# Stepwise changes to a nanobody against a Pedobacter DUF7674 protein

The target was the DUF7674 domain-containing protein from Pedobacter, and the binder was a nanobody. Residues are numbered sequentially along each chain.

Target sequence: MSDEDFFEDLIKSFPILKTDIEEEDRYMIYMRMEVFAGYTNKLIEENKIPEITKCFDFLESKIDLMSDTLKNALNVSYCEALLLGKNANIMAPIVRIMPTKLSIIYAEYEQYYEDICKRHLDSGQ

Starting nanobody sequence: EVQLQASGGGLVQAGGSLRLSCAASRSILPLFHNGWYRQAPGKQRELVASINSLGGTEYPDSVKGRFAISRDNAENTVYLQMNSLKPEDTAVYYCNTRRGSVESFWGQGTQVTVSS

Predicted structure:
């Protein structure tokens, strides 16, 4: 699946995102993924569980089809935006509604992020 | 906090090259994403290059193949190599570093002027 096909499918599933996604240059994969992450964060803030589930299910269905660039964007653009965003303090119950592959990716990125943060604080003496 | 100092701008003829530098006041951590933005008079600020914490780079179509972002963690510096410059690249260039969606730091701009 091409990166363009992924975002075309995203817009089909979430037509409300069409303008914001298309405002980003088609080569700006990480920026486009951040648009989706922002949408998901808004839904979490509003506690819209069925809509959050739809976002996670969409990603789950695509994980095995993603390019390396899209997989990187899933980590640094999507998972990080949830981990460090406005809703960081309430993410534990939100992670519990993630499908299997996505939940593993999120947990691994969270651990990676914490490990890097810890090493950097230790090395900053 | 991170303080950023951008430099390397100047006047250059079309077809020429410049290298911009963005020095950080402390280590550019693997946790941070870096970007170069530009703003021409009367236009909105636009992202022209980014390098994320995993080393992924991206560029809009307007500069792809001509601009290259890189970072040197030993020197705490982010670079923008600009080749095949065009008059339309004339702008104030800003560097940015950010962590997550809300923690963001900006350098002062450096002027790039490309003459025909």

The structures were computed, and so was every effect reported below, each judged by how a structure prediction model scored the interface; nothing was measured.

Step 1. The starting design served as the first template, and two changes were made in CDR2, the second binding loop: L54N and Y59N. L54 lay against the target's N72, V76 and Y112, while Y59 made only slight contact with D25, Y27 and M28. Computed binding went up, and the double variant became the new template. N54 now formed a hydrogen bond to N72, N59 kept the slight contacts of Y59, and the binder's H33 gained contact with V76. A polar side chain opposite the polar N72 is a plausible source of the gain, though the two changes were not separated.

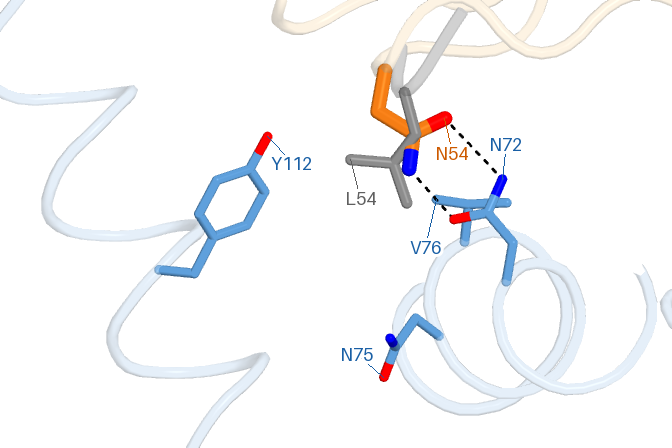
Close-up of L54N, with the old side chain in gray, the new one in orange, and the target's N72, N75, V76 and Y112 in blue. In every panel, a dashed line is a polar contact in that particular model; a bond that most other predictions lack is treated as absent in the text.

Step 2. Three changes were combined: P30T in CDR1, S53Y in CDR2 and R98K in CDR3. In the template, P30 rested against H120, S53 hydrogen-bonded to E80, and R98 formed a salt bridge with E34. Predicted binding was far weaker, so the template stayed as it was. The model could not place this variant reliably, so no new contacts can be read from it. Lysine keeps arginine's positive charge, which makes the bulkier Y53 or the loss of P30 a likelier cause than lost charge, but the step cannot say which.

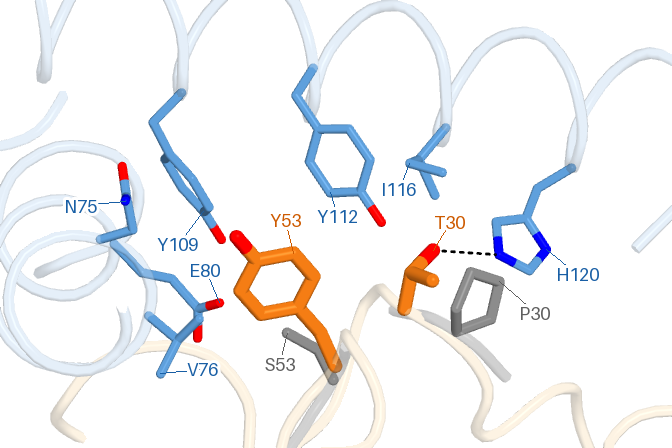
Close-up of P30T and S53Y near the target's N75, V76, E80, Y109, Y112, I116 and H120.

Step 3. A single change, E58D, shortened an acidic side chain in CDR2. E58 touched M28 and Y30, and its side chain hydrogen-bonded to the backbone of I29, Y30 and M31. Predicted affinity fell, and the template was kept. D58 retained all of those contacts; the only listed loss was H33's contact with V76. The contacts therefore explain little of the drop.

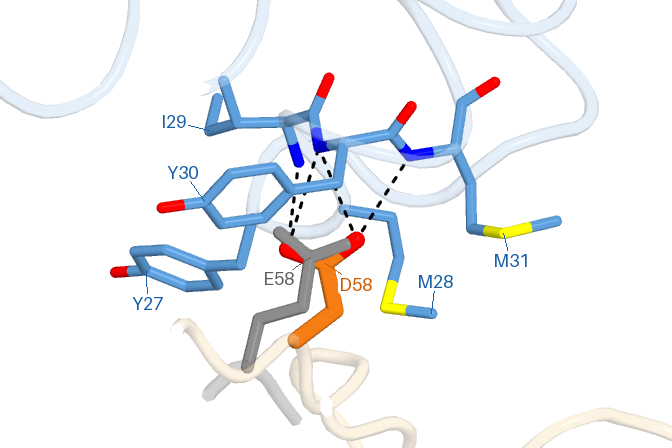
Close-up of E58D beside the target's Y27, M28, I29, Y30 and M31.

Step 4. Next came N59L, again alone. N59 had slight contact with D25, Y27 and M28. Computed binding went down by a large margin, leaving the template unchanged. L59 reached only M28, and the framework residue K64 lost its contact with Y27. The thinner contact around D25 and Y27 fits the result, as an inference.

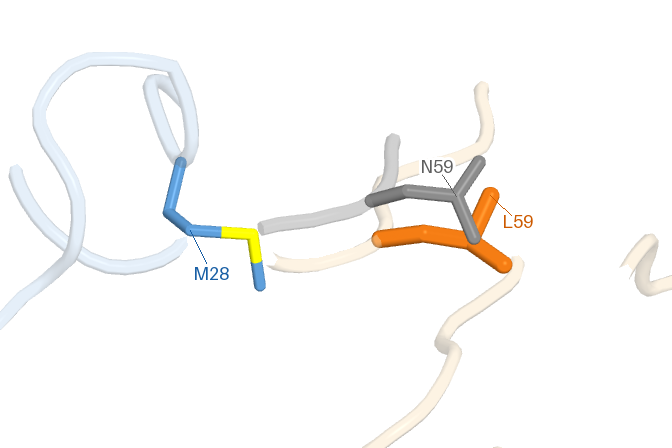
Close-up of N59L beside the target's M28.

Step 5. Three CDR2 changes were made together: N52V, E58D and N59Y. N52 touched V76, E58 held the backbone of I29, Y30 and M31, and N59 sat lightly near D25, Y27 and M28. Predicted binding was stronger, and this variant became the template. V52 lay against both Y30 and V76, D58 kept its backbone hydrogen bonds and added contact with I29, and Y59 touched the same three residues as N59. H33 lost its packing against V76 and E80 but kept its hydrogen bond to E80. Nonpolar valine probably suits V76 and the ring of Y30. Since E58D alone had lowered the prediction in step 3, the gain cannot be put down to D58 by itself.

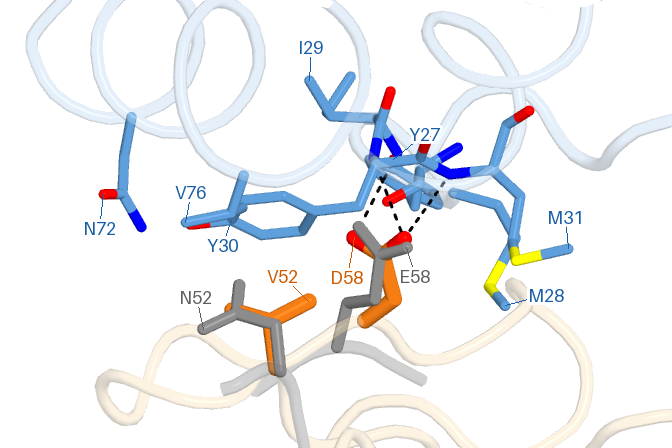
Close-up of N52V and E58D among the target's Y27, M28, I29, Y30, M31, N72 and V76.

Step 6. S50I replaced a small polar residue in CDR2 with a larger nonpolar one. S50 had only brushed M28. Predicted affinity rose, and the variant was carried forward as the template. I50 made light contact with M28 and M31. Elsewhere, the binder's D61 gained a salt bridge with R26, while D58 lost its hydrogen bond to the backbone of M31. A nonpolar side chain near two methionines is a reasonable explanation, and here the change stood alone.

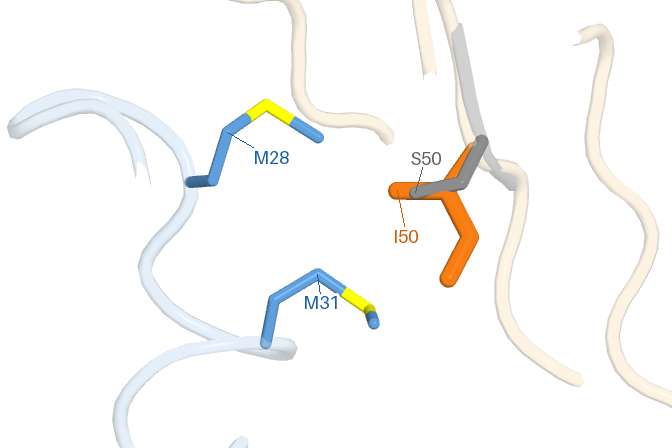
Close-up of S50I beside the target's M28 and M31.

Step 7. The changes were G56L in CDR2 with R99M and S101Y in CDR3. G56 lay lightly near Y30 and N72, R99 hydrogen-bonded to Y113, and S101 grazed L84 and G85. Computed binding went down sharply, and the template held. The variant had no reliable predicted placement, so its contacts are unknown. Methionine cannot replace arginine's hydrogen bond to Y113, which may have contributed, but the added bulk at 56 and 101 is equally open to suspicion.

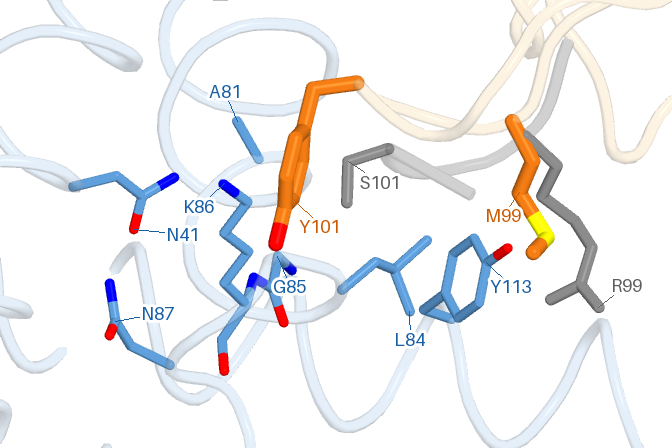
Close-up of R99M and S101Y, with the variant laid onto the earlier design's pose, near the target's N41, A81, L84, G85, K86, N87 and Y113.

Step 8. Y59F removed only the hydroxyl group from Y59, which had slight contact with D25, Y27 and M28. Predicted binding was essentially unchanged, and the template was retained. F59 touched the same three residues, which suggests that the hydroxyl contributed little.

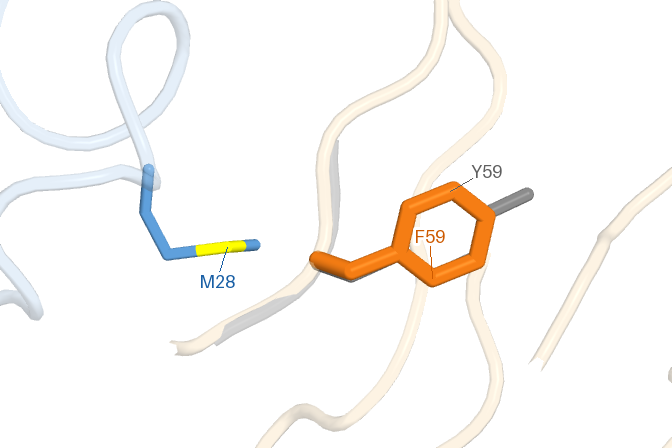
Close-up of Y59F beside the target's M28.

Step 9. P30G and H33R in CDR1 were joined by V52T in CDR2. P30 rested against H120, H33 hydrogen-bonded to E80, and V52 lay against Y30 and V76. Predicted affinity fell steeply, so the template did not change. G30 only skimmed I116. R33 turned to M31 and formed a salt bridge with E34, while T52 kept both of V52's contacts. L31 gained H120 and I50 pressed on Y30 and M31, but D61 lost its salt bridge with R26. R33 brought a second positive charge to E34, already paired with R98, and this crowding may have been costly.

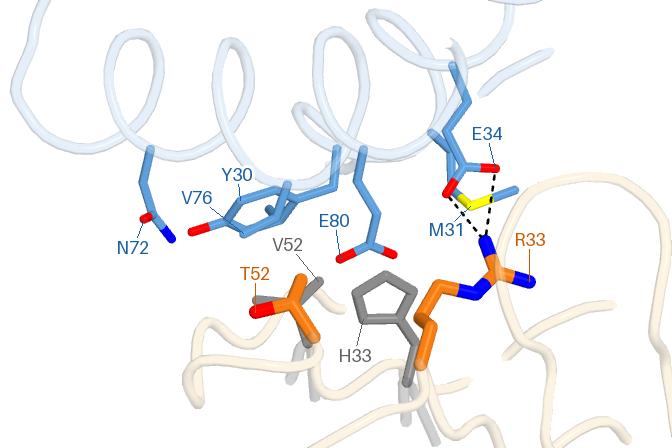
Close-up of H33R and V52T among the target's Y30, M31, E34, N72, V76 and E80.

Step 10. H33R and V52T were tried again, this time with N54L. In the template, H33 bonded to E80, V52 touched Y30 and V76, and N54 hydrogen-bonded to N72. Computed binding again went far down, and the template stood. R33 paired with E34, T52 held its contacts, and L54 lay against V76, Y109 and Y112. I50 gained M31, and S53 gained hydrogen bonds to E80 and Y109; D61 lost R26 and K64 lost Y27. Losing the polar match at N72 may have added to the trouble, but the three effects cannot be separated.

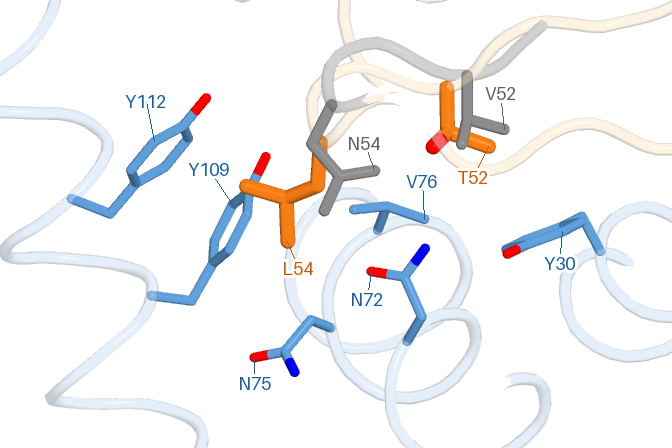
Close-up of V52T and N54L among the target's Y30, N72, N75, V76, Y109 and Y112.

Step 11. Y59G stripped the side chain from position 59, where Y59 had lightly touched D25, Y27 and M28. Predicted binding was weaker, and the template remained. G59 still neared Y27 and M28 but not D25, while S53 gained a hydrogen bond to E80 and N54 gained contact with V76. The missing side chain probably outweighed those gains.

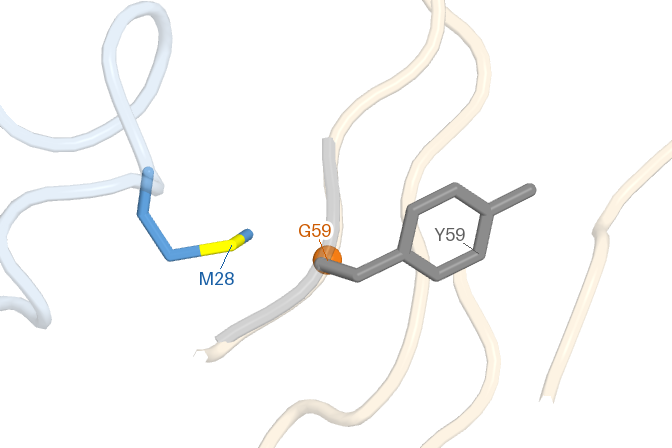
Close-up of Y59G beside the target's M28.

Step 12. One change was made in each binding loop: L29Q, G56Y and G100W. L29 had slight contact with H120, G56 with Y30 and N72, and G100 with L84. Predicted affinity dropped heavily, and the template was kept. Q29 held no steady contact, Y56 lay against T69 and N72, and W100 covered L84 while its backbone hydrogen-bonded to E80. Meanwhile P30 lost H120 and L31 lost C117. Large side chains in place of two glycines may have disturbed the fit, though Q29 could also share the blame.

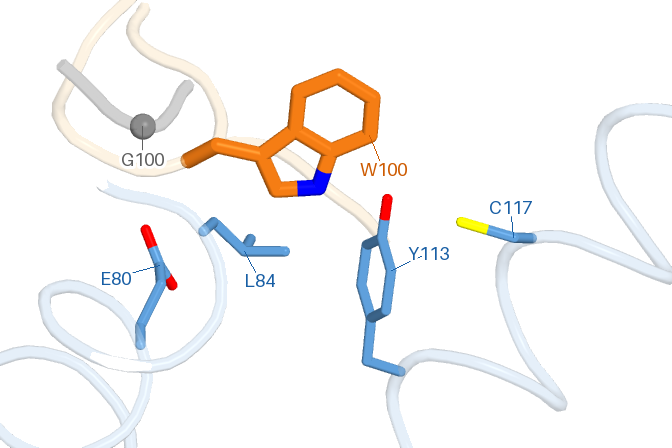
Close-up of G100W near the target's E80, L84, Y113 and C117.

Step 13. N54L and D58E restored the starting side chains at two CDR2 positions. N54 hydrogen-bonded to N72; D58 touched M28 and Y30 and hydrogen-bonded to the backbone of I29 and Y30. Computed binding was much weaker, and the template was unaltered. L54 touched N72, V76 and Y112, and E58 kept its backbone bonds and added I29. H33 gained packing against V76 and E80, but D61 lost R26. The lost hydrogen bond to N72 is a likely factor, since contacts otherwise mostly grew.

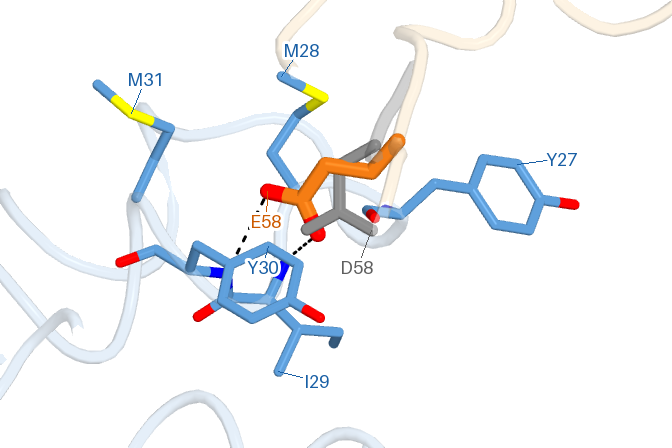
Close-up of D58E beside the target's Y27, M28, I29, Y30 and M31.

Step 14. The same positions received N54T and D58F. N54 still bonded to N72, and D58 to the backbone of I29 and Y30. Predicted binding was far weaker, so the template persisted. No trustworthy placement was obtained. Phenylalanine has neither the charge nor the hydrogen-bonding ability of aspartate, which probably mattered, although N54T may have too.

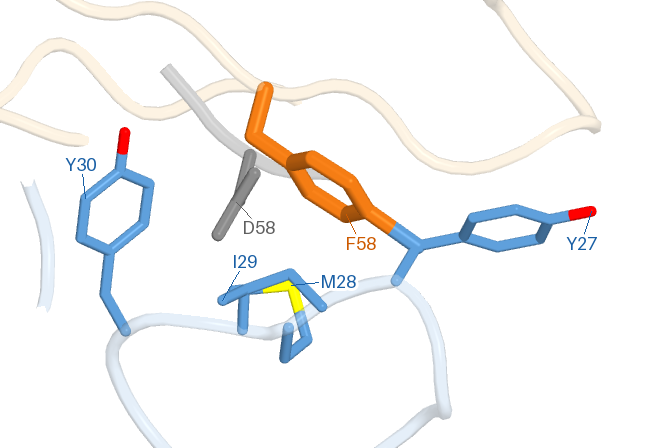
Close-up of D58F beside the target's Y27, M28, I29 and Y30.

Step 15. L31M in CDR1 was paired with R98Y in CDR3. L31 lay against Y113, I116 and C117, and R98 formed its salt bridge with E34. Predicted affinity held level, and the template was not replaced. M31 touched I116, C117 and H120, with a backbone hydrogen bond to Y113, while Y98 hydrogen-bonded to E34 and lay against it. H33 gained packing against V76 and E80, V102 gained G85, and D61 lost R26. Tyrosine's hydrogen bond may have made up for the lost charge pairing.

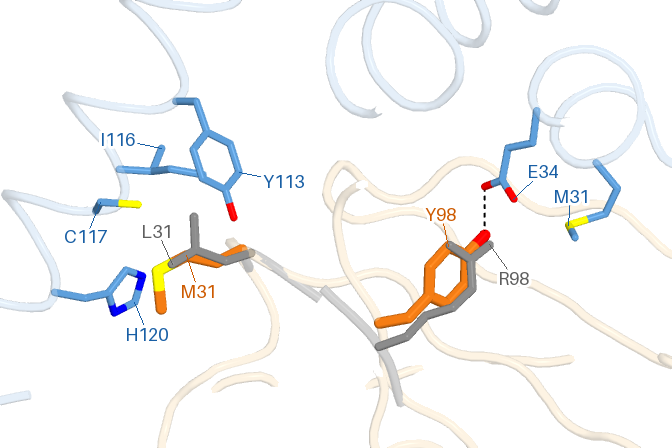
Close-up of L31M and R98Y among the target's M31, E34, Y113, I116, C117 and H120.

Step 16. T57R placed a long, charged side chain in CDR2, where T57 had only slight contact with Y30. Computed binding did not move, and the template stayed. R57 made the same slight contact, so the position appears to be peripheral.

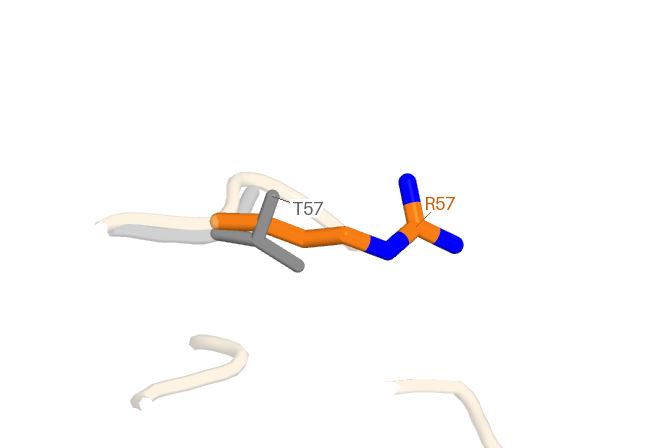
Close-up of T57R, with no target residue close enough to be drawn.

The best design overall was the one from step 6. It differed from the start by S50I, N52V, L54N and E58D, with Y59 back in its original form, and its predicted binding was far stronger than the starting design's.

Final nanobody sequence: EVQLQASGGGLVQAGGSLRLSCAASRSILPLFHNGWYRQAPGKQRELVAIIVSNGGTDYPDSVKGRFAISRDNAENTVYLQMNSLKPEDTAVYYCNTRRGSVESFWGQGTQVTVSS

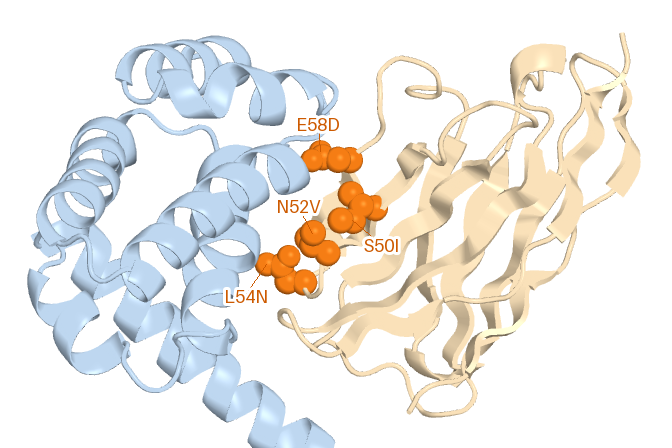
The whole final complex, with the target in pale blue, the binder in pale orange, and the side chains that differ from the start as orange spheres.

What this target wants from a binder, as far as the predictions favor anything, is a CDR2 that mixes nonpolar and polar side chains. Position 50 favored a nonpolar residue near M28 and M31, the clearest lesson because S50I was tested alone. Valine at 52 suited Y30 and V76, and asparagine at 54 suited N72, but both were tested only in combinations. Position 58 called for an acid to hold the backbone of I29 and Y30; whether aspartate or glutamate was better depended on its neighbors. At 59, tyrosine and phenylalanine were equivalent, while glycine was worse and leucine, tried in an earlier template, much worse.

Around CDR2, H33 bonded to E80, and both combinations with arginine there fared badly. E34 wanted a partner at 98, where arginine or tyrosine served. L31 covered the patch of Y113, I116 and C117, and methionine was tolerated there alongside Y98. The predictions advise caution in replacing P30 or R99, or in adding bulk at 53, 56, 100 or 101, since every combination that did so fell far, though no single culprit was isolated. Position 57 offered little to gain or lose.